The target is a DUF1311 domain-containing protein from Alphaproteobacteria. The site of interest is a largely hydrophobic stretch of helical surface, rich in methionine and bordered by loops and a few charged side chains.

Target sequence: MRLMITAAVMFLAAAGTAGAQNCDNPQTQTEMNRCAGQMYEVADAALNETYNEVRSHLDEAGLAQLVATQRAWIAFRDAECTFRSRGVEGGTIYSMIYSGCLTTLTEQRTADFEEMLACPEGDLSCPF

The starting design is a 63-residue minibinder: MDQVEKYKEVFENFSDSQKPNEEAKKLKEKYIKELEKDPDEFKGKAGFRKFIDKSQEFARVNQ

Predicted starting complex, target first:
């Protein structure tokens, strides 16, 4: 699933900083921006794992529907976070706020998939 | 406590450049009091997440 990797590419300009970055107590705005990006990367990886588990329960037709929902969700996520971050556009904190928004929506999407995976067989509202 | 001063400094520098509306000013005051009242809540990864969440709220209110 390369679609999730595309979102992560927006942050990989900092891939050369794989040093001893401590995100428990960031000290500068630059560190806070980078650490917020890392927080998103963790949430994105968790979504990818959960998304792959959802895929494993689906036939070909269900998979096509899942892919379509995920593409639509990615477009929504990006647009929503651009909108939610408009109050700080142009400020040095923007990257941190934008990454935080991505994290929040990504965690919500993961939780939605987890709820589907916990759905008992025979539940008519369950997509499996 | 040192981390709380960093978060306050970052938040104040940022908000000064945004010319907050009345609701954002009230939120800023409330948030600064929260940082001062319980600084241990803002330590570590969970504390950083909380700082991010509060900063997002400010951005949303200051539209």

Every structure and every effect on binding described here comes from computational prediction, with nothing measured in the lab.

The binder meets the target with its first and third helices. On helix 1, Q3 and K6 sit against the target loop around Q27, Y7 and V10 cover target M32, and F14 reaches target V88 and I93. Helix 3 lays F48, F51, I52, Q56 and A59 across the site, while its R49 forms a salt bridge with target E107. Each variant is built from, and compared with, the best design so far, which we call the template.

## Variant 1: Y7L, A59L and N62R

For the binder carrying Y7L, A59L and N62R, the predicted association with the target is disfavored relative to the template. L7 still covers target M32, L59 reaches target I97 as well as V88, and R62 turns a glancing contact with target G87 into a backbone hydrogen bond. Elsewhere, though, binder Q3 loses its hydrogen bonds to target P26 and Q27, and binder F14 leaves target V88. Those losses may outweigh the gains, but no single change can be blamed.

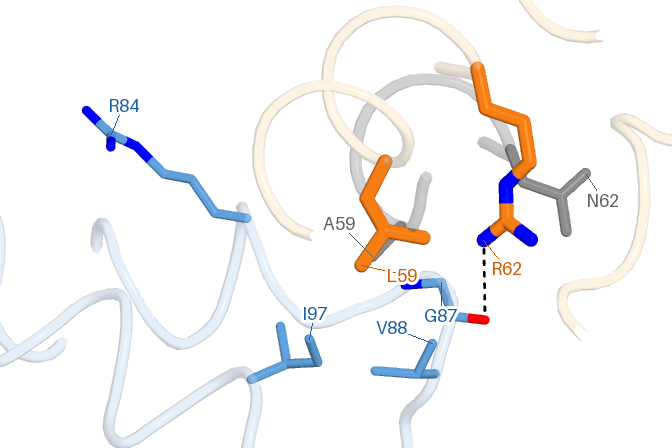
A59L and N62R near target G87, V88 and I97, with old side chains in gray, new ones in orange and target residues in blue. Here and below, any dashes link polar atoms that lie close in one sampled model; the discussion ignores those that don't recur across predictions.

## Variant 2: F48W

Bearing F48W, the binder is predicted to bind the target less strongly. The template's phenylalanine sits in a hydrophobic pocket formed by target P26, M32, C35, A36, M39 and M96. Tryptophan keeps most of these neighbors but loses M39, and farther along helix 3, Q56 lets go of target I97. Binder Q18 and F58 pick up target V88 without making up the difference. The larger ring probably disturbs how the helix sits.

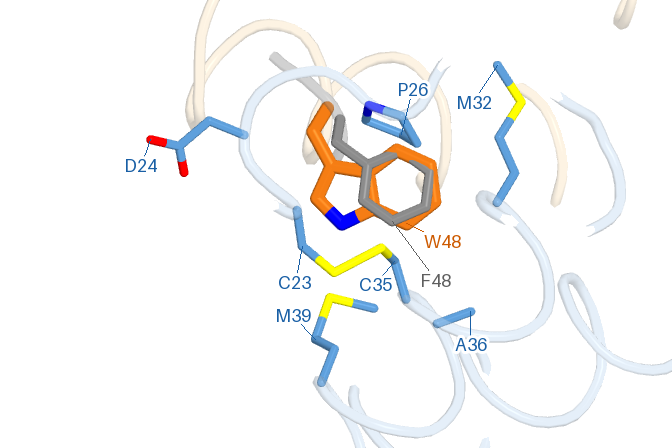
F48W among target P26, M32, C35, A36 and M39.

## Variant 3: V10T and A59S

The variant with V10T and A59S is expected to leave the binder about as able to bind the target, so the template stays. Threonine, close to valine in shape, still rests on target M32. Serine only grazes target V88 and I97, where alanine lay against V88. Small polar side chains seem tolerable at these positions, at least as a pair.

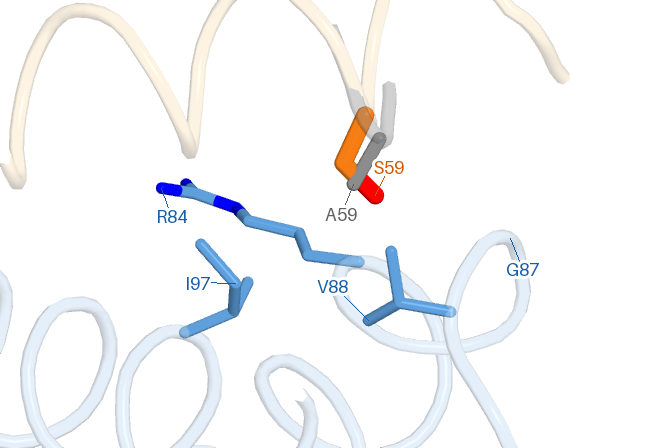
A59S beside target G87, V88 and I97.

## Variant 4: Y7H and F48Y

With Y7H and F48Y, the modelled association is strongly disfavored relative to the template. Both original rings touch target M32, but the variant cannot be placed reliably on the target, so there are no new contacts to read. Each change puts polar atoms near a greasy surface, which could be costly, though their effects cannot be separated.

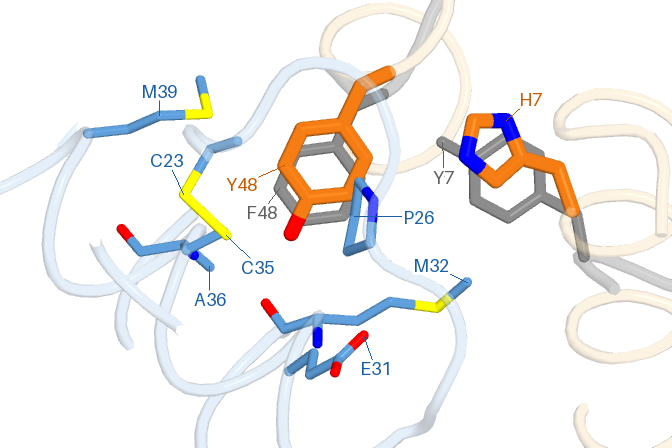
Y7H and F48Y with target P26, M32, C35, A36 and M39.

## Variant 5: F51L

Bearing F51L, the binder is predicted to bind the target more strongly. The local contacts do not explain it: phenylalanine lies against target M32 and M96, while leucine only brushes M32. The gains appear elsewhere, as binder D16 hydrogen bonds to target T92, binder S17 meets target G90, and binder Q18 bonds to the backbone of target R86. A smaller side chain may let the binder settle differently, even though its Q56 loses target I97. F51L joins the template.

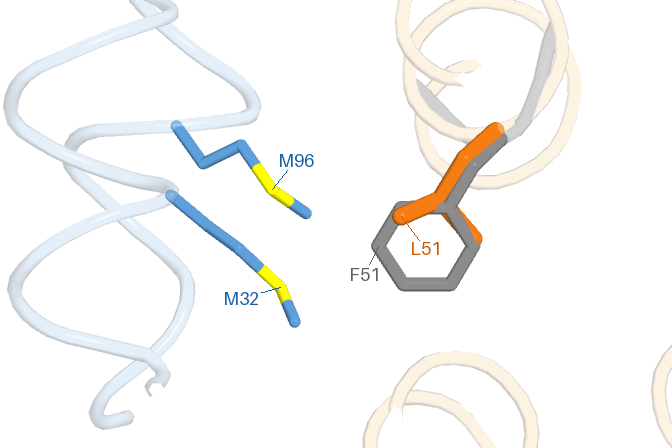
F51L next to target M32 and M96.

## Variant 6: K37E, I52V and A59V

Together, K37E, I52V and A59V are expected to leave the binder better able to bind the target. Position 37, on helix 2, has no lasting target contact before or after. V52 keeps target M39 and M96 but gives up A36, while V59 holds target V88 and adds I97. That extra hydrophobic contact is a plausible source of the gain, although no change is tested alone. All three are carried forward.

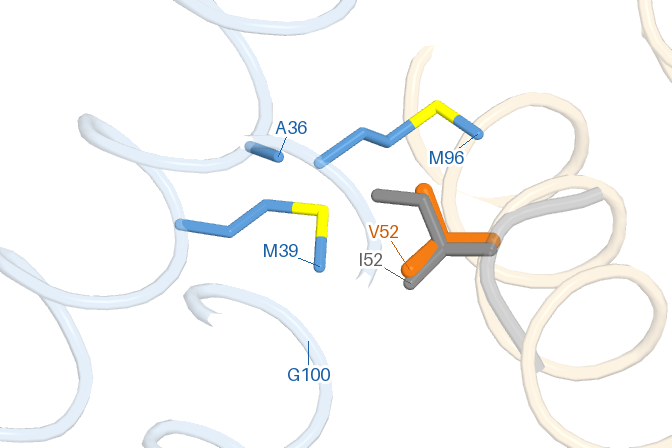
I52V near target A36, M39, M96 and G100.

## Variant 7: S55K

For the binder carrying S55K, the computed association is heavily disfavored. The serine on helix 3 lightly touches target M96 and I97, whereas lysine presses against target I93 and I97. Meanwhile binder Q56 loses its hydrogen bond to target G100, and binder Y7 leaves target P26. A long, charged side chain probably fits poorly here, shedding water against isoleucines that cannot balance its charge.

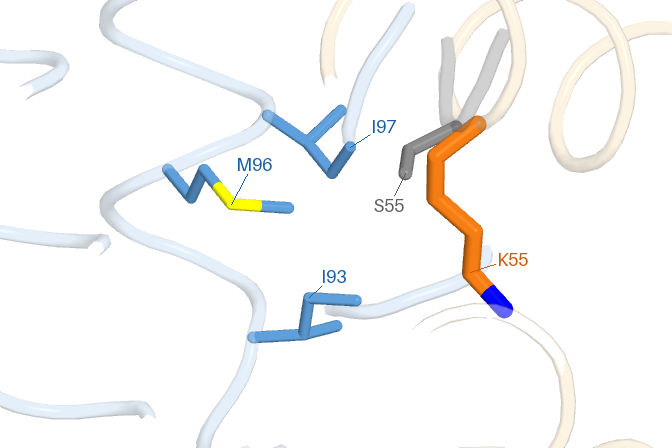
S55K facing target I93, M96 and I97.

## Variant 8: D2P and K45R

Bearing D2P and K45R, the binder binds with essentially unchanged predicted strength, and neither change is kept. Proline drops the faint contact that D2 makes with target Q27. On helix 3, K45 rests on target D24; arginine forms a salt bridge with it and also touches target C23. A salt bridge at the rim of an interface competes with water, which may be why no benefit shows.

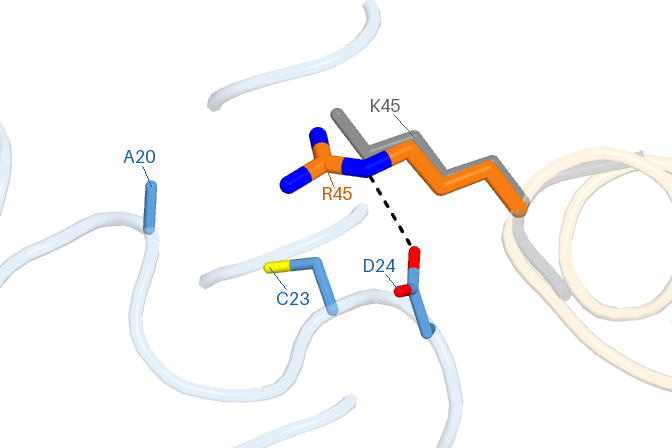
K45R beside target C23 and D24.

## Variant 9: L51T

The L51T variant is expected to leave the binder less able to bind the target. Leucine's light touch on target M32 disappears with threonine, and binder Q56 loses a hydrogen bond to the backbone of target C101. Shrinking position 51 therefore has limits: threonine may be too short or too polar, and it is also less comfortable in a helix.

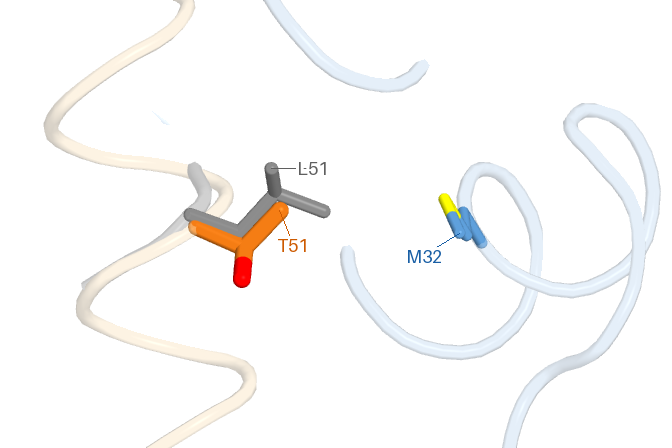
L51T near target M32.

## Variant 10: F48W on the current template

When this template carries F48W, its predicted association with the target is strongly disfavored. Phenylalanine still occupies the pocket around target M32, C35 and M39, but tryptophan yields no trustworthy bound arrangement. The changes adopted since variant 2, including smaller side chains at binder positions 51 and 52, apparently make no room for the double ring.

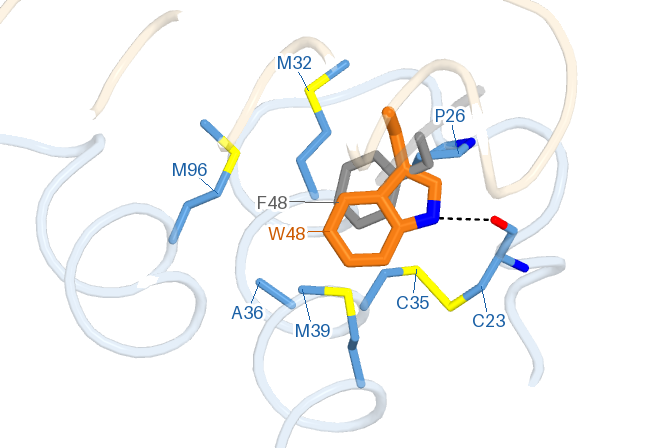
F48W with target P26, M32, C35, M39 and M96.

## Variant 11: L51F and Q56M

Bearing L51F and Q56M, the binder is predicted to bind the target more strongly. The restored F51 lies against target M32 and M96, where leucine only skims M32. At binder position 56, glutamine's hydrogen bonds to the backbone of target G100 and C101 give way to methionine's nonpolar contact with target I97, G100 and C101. Glycine leaves a shallow spot on a helix, which a flexible hydrophobic side chain may cover well. Both changes enter the template.

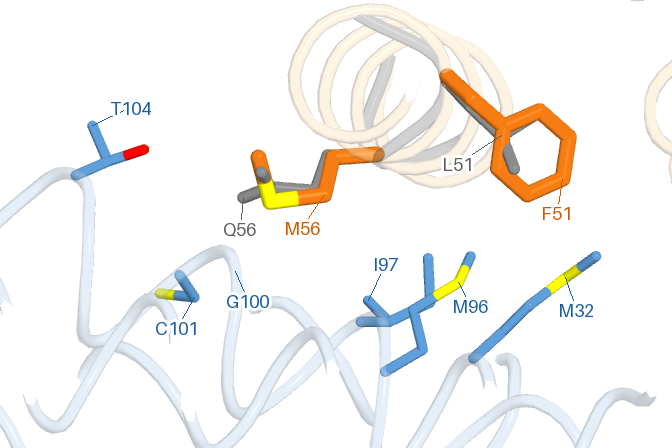
L51F and Q56M against target M32, M96, I97, G100 and C101.

## Variant 12: K45Q

The K45Q variant is expected to leave the binder just as able to bind the target, and it is not adopted. In this template, lysine only grazes target C23 and D24, while glutamine settles against D24. Taken with the earlier arginine, this suggests that charge at position 45 matters little.

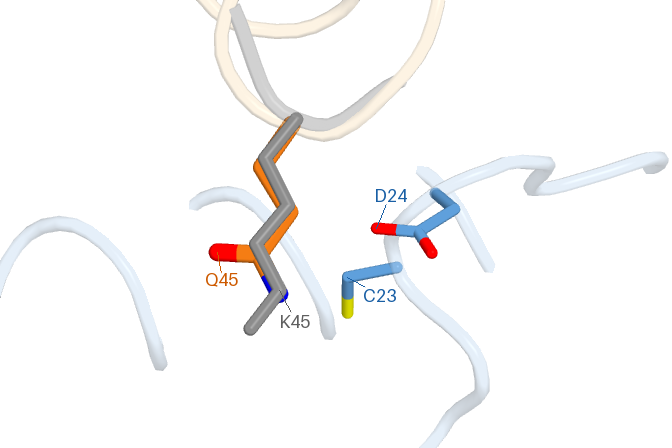
K45Q alongside target C23 and D24.

## Variant 13: F48V

For the binder carrying F48V, the modelled association is disfavored relative to the template. Phenylalanine spans target P26, M32, C35, A36 and M39, but valine reaches only P26. Binder Y7 also gains contact with target P26, without rescuing the result. Being hydrophobic seems insufficient here, since a short side chain leaves most of the pocket unfilled.

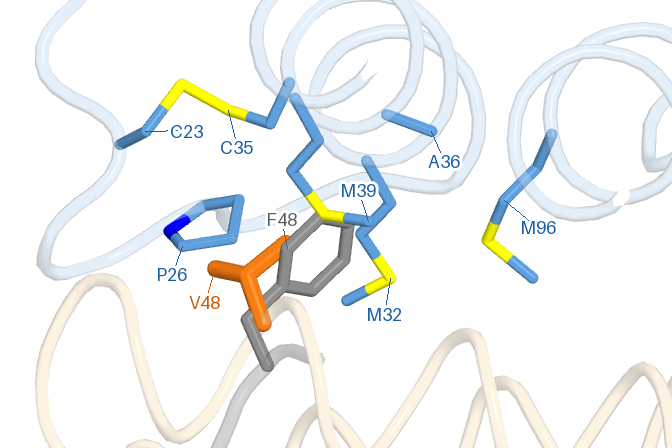
F48V among target P26, M32, C35, A36 and M39.

## Variant 14: V59Y

With V59Y, the binder is predicted to bind the target less strongly. Both side chains touch target V88 and I97, so the contacts alone do not explain the drop. One possibility is that this small aliphatic patch suits a compact valine better than a bulky ring tipped with a hydroxyl.

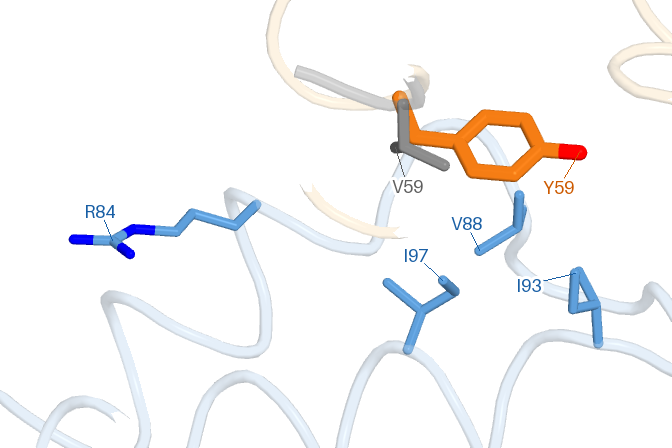
V59Y near target R84, V88, I93 and I97.

## Variant 15: F48Y, R49I and M56Q

Combining F48Y, R49I and M56Q is expected to leave the binder far less able to bind the target. Y48 stays in the pocket and adds hydrogen bonds to the backbone of target M32 and A36. I49 keeps target M39 but loses the salt bridge to E107, and Q56 trades methionine's packing against target C101 for a backbone hydrogen bond. The whole binder shifts, and its Q3 loses hold of target P26 and Q27. Any of the changes could contribute, and the new hydrogen bonds evidently do not compensate.

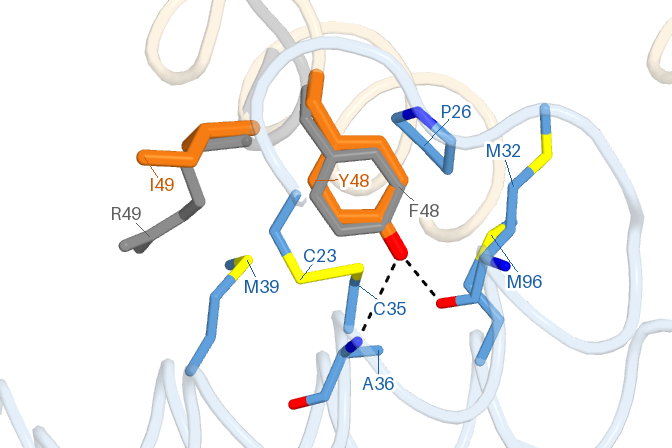
F48Y and R49I with target P26, M32, A36 and M39.

## Variant 16: F51L on the current template

For the binder now carrying F51L, the computed association is on par with the template, so F51 stays. Leucine again gives up target M96 and only brushes M32, but the distant gains of variant 5 do not reappear. This design differs from the template before variant 11 only by Q56M, which points to methionine as the main source of that improvement.

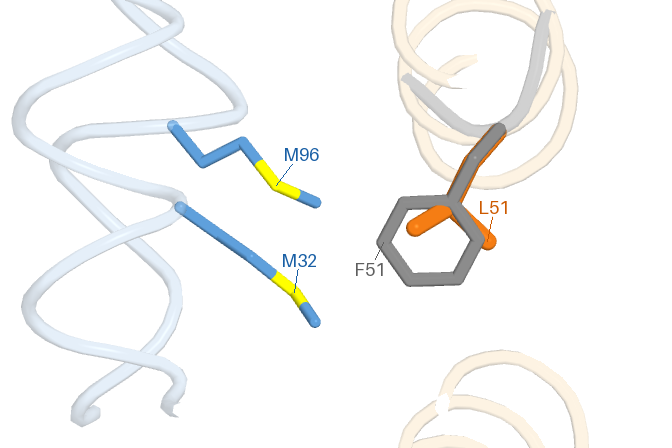
F51L beside target M32 and M96.

## Variant 17: V52G and M56E

Bearing V52G and M56E, the binder is predicted to bind the target far less strongly. In the template, V52 covers target M39 and M96, and M56 covers target I97, G100 and C101; the variant has no dependable placement to compare. Glycine removes a side chain and tends to loosen helices, while glutamate brings charge to a nonpolar patch. Either or both could be responsible.

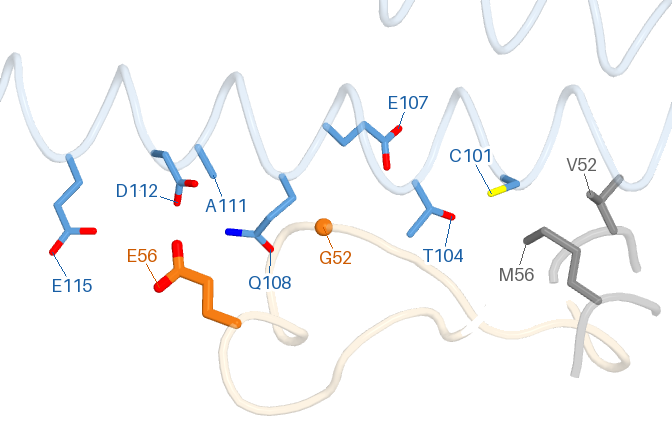
V52G and M56E, with the variant laid onto the template's pose and target C101, T104, E107 and Q108 drawn.

## The final design

The best design overall is variant 11: MDQVEKYKEVFENFSDSQKPNEEAKKLKEKYIKELEEDPDEFKGKAGFRKFVDKSMEFVRVNQ

It differs from the start by K37E, I52V, Q56M and A59V, with position 51 back at phenylalanine. Its predicted binding is far better than the starting design's, and its interface is modelled with confidence.

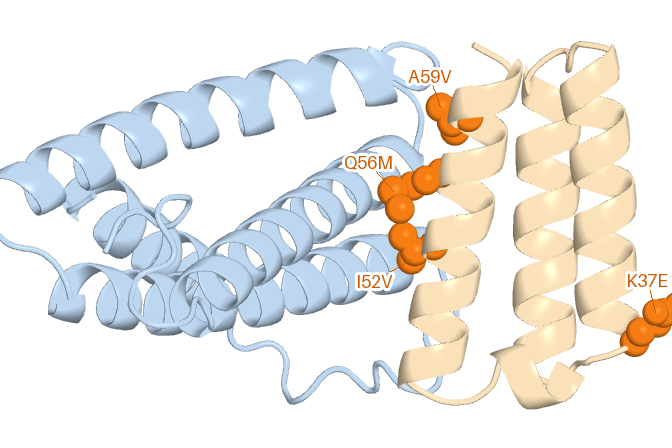
The final complex, with the target in pale blue, the binder in pale orange and side chains that differ from the start as orange spheres.

## What this target wants

The predictions favor a helix 3 lined with hydrophobic side chains of well-matched size. Binder position 48 prefers phenylalanine in the pocket around target M32, C35 and M39: tryptophan and valine each do worse, as do both variants containing tyrosine. Position 56 favors methionine over target I97, G100 and C101, even at the cost of hydrogen bonds. Position 51 takes phenylalanine or leucine, depending on the surrounding sequence, and compact valines serve at 52 and 59, though their separate contributions are unknown.

Around this core, the favored design keeps Y7 and V10 on target M32, F14 on target V88 and I93, Q3 hydrogen bonded to target P26 and Q27, and R49 paired with target E107. None of these is changed on its own, whereas position 45 appears free to vary among long polar residues.

The predictions argue against lysine at binder position 55, threonine at 51, tyrosine at 59, and glycine at 52 combined with glutamate at 56. On this surface, they favor a snug nonpolar fit over added bulk, charge or hydrogen bonds.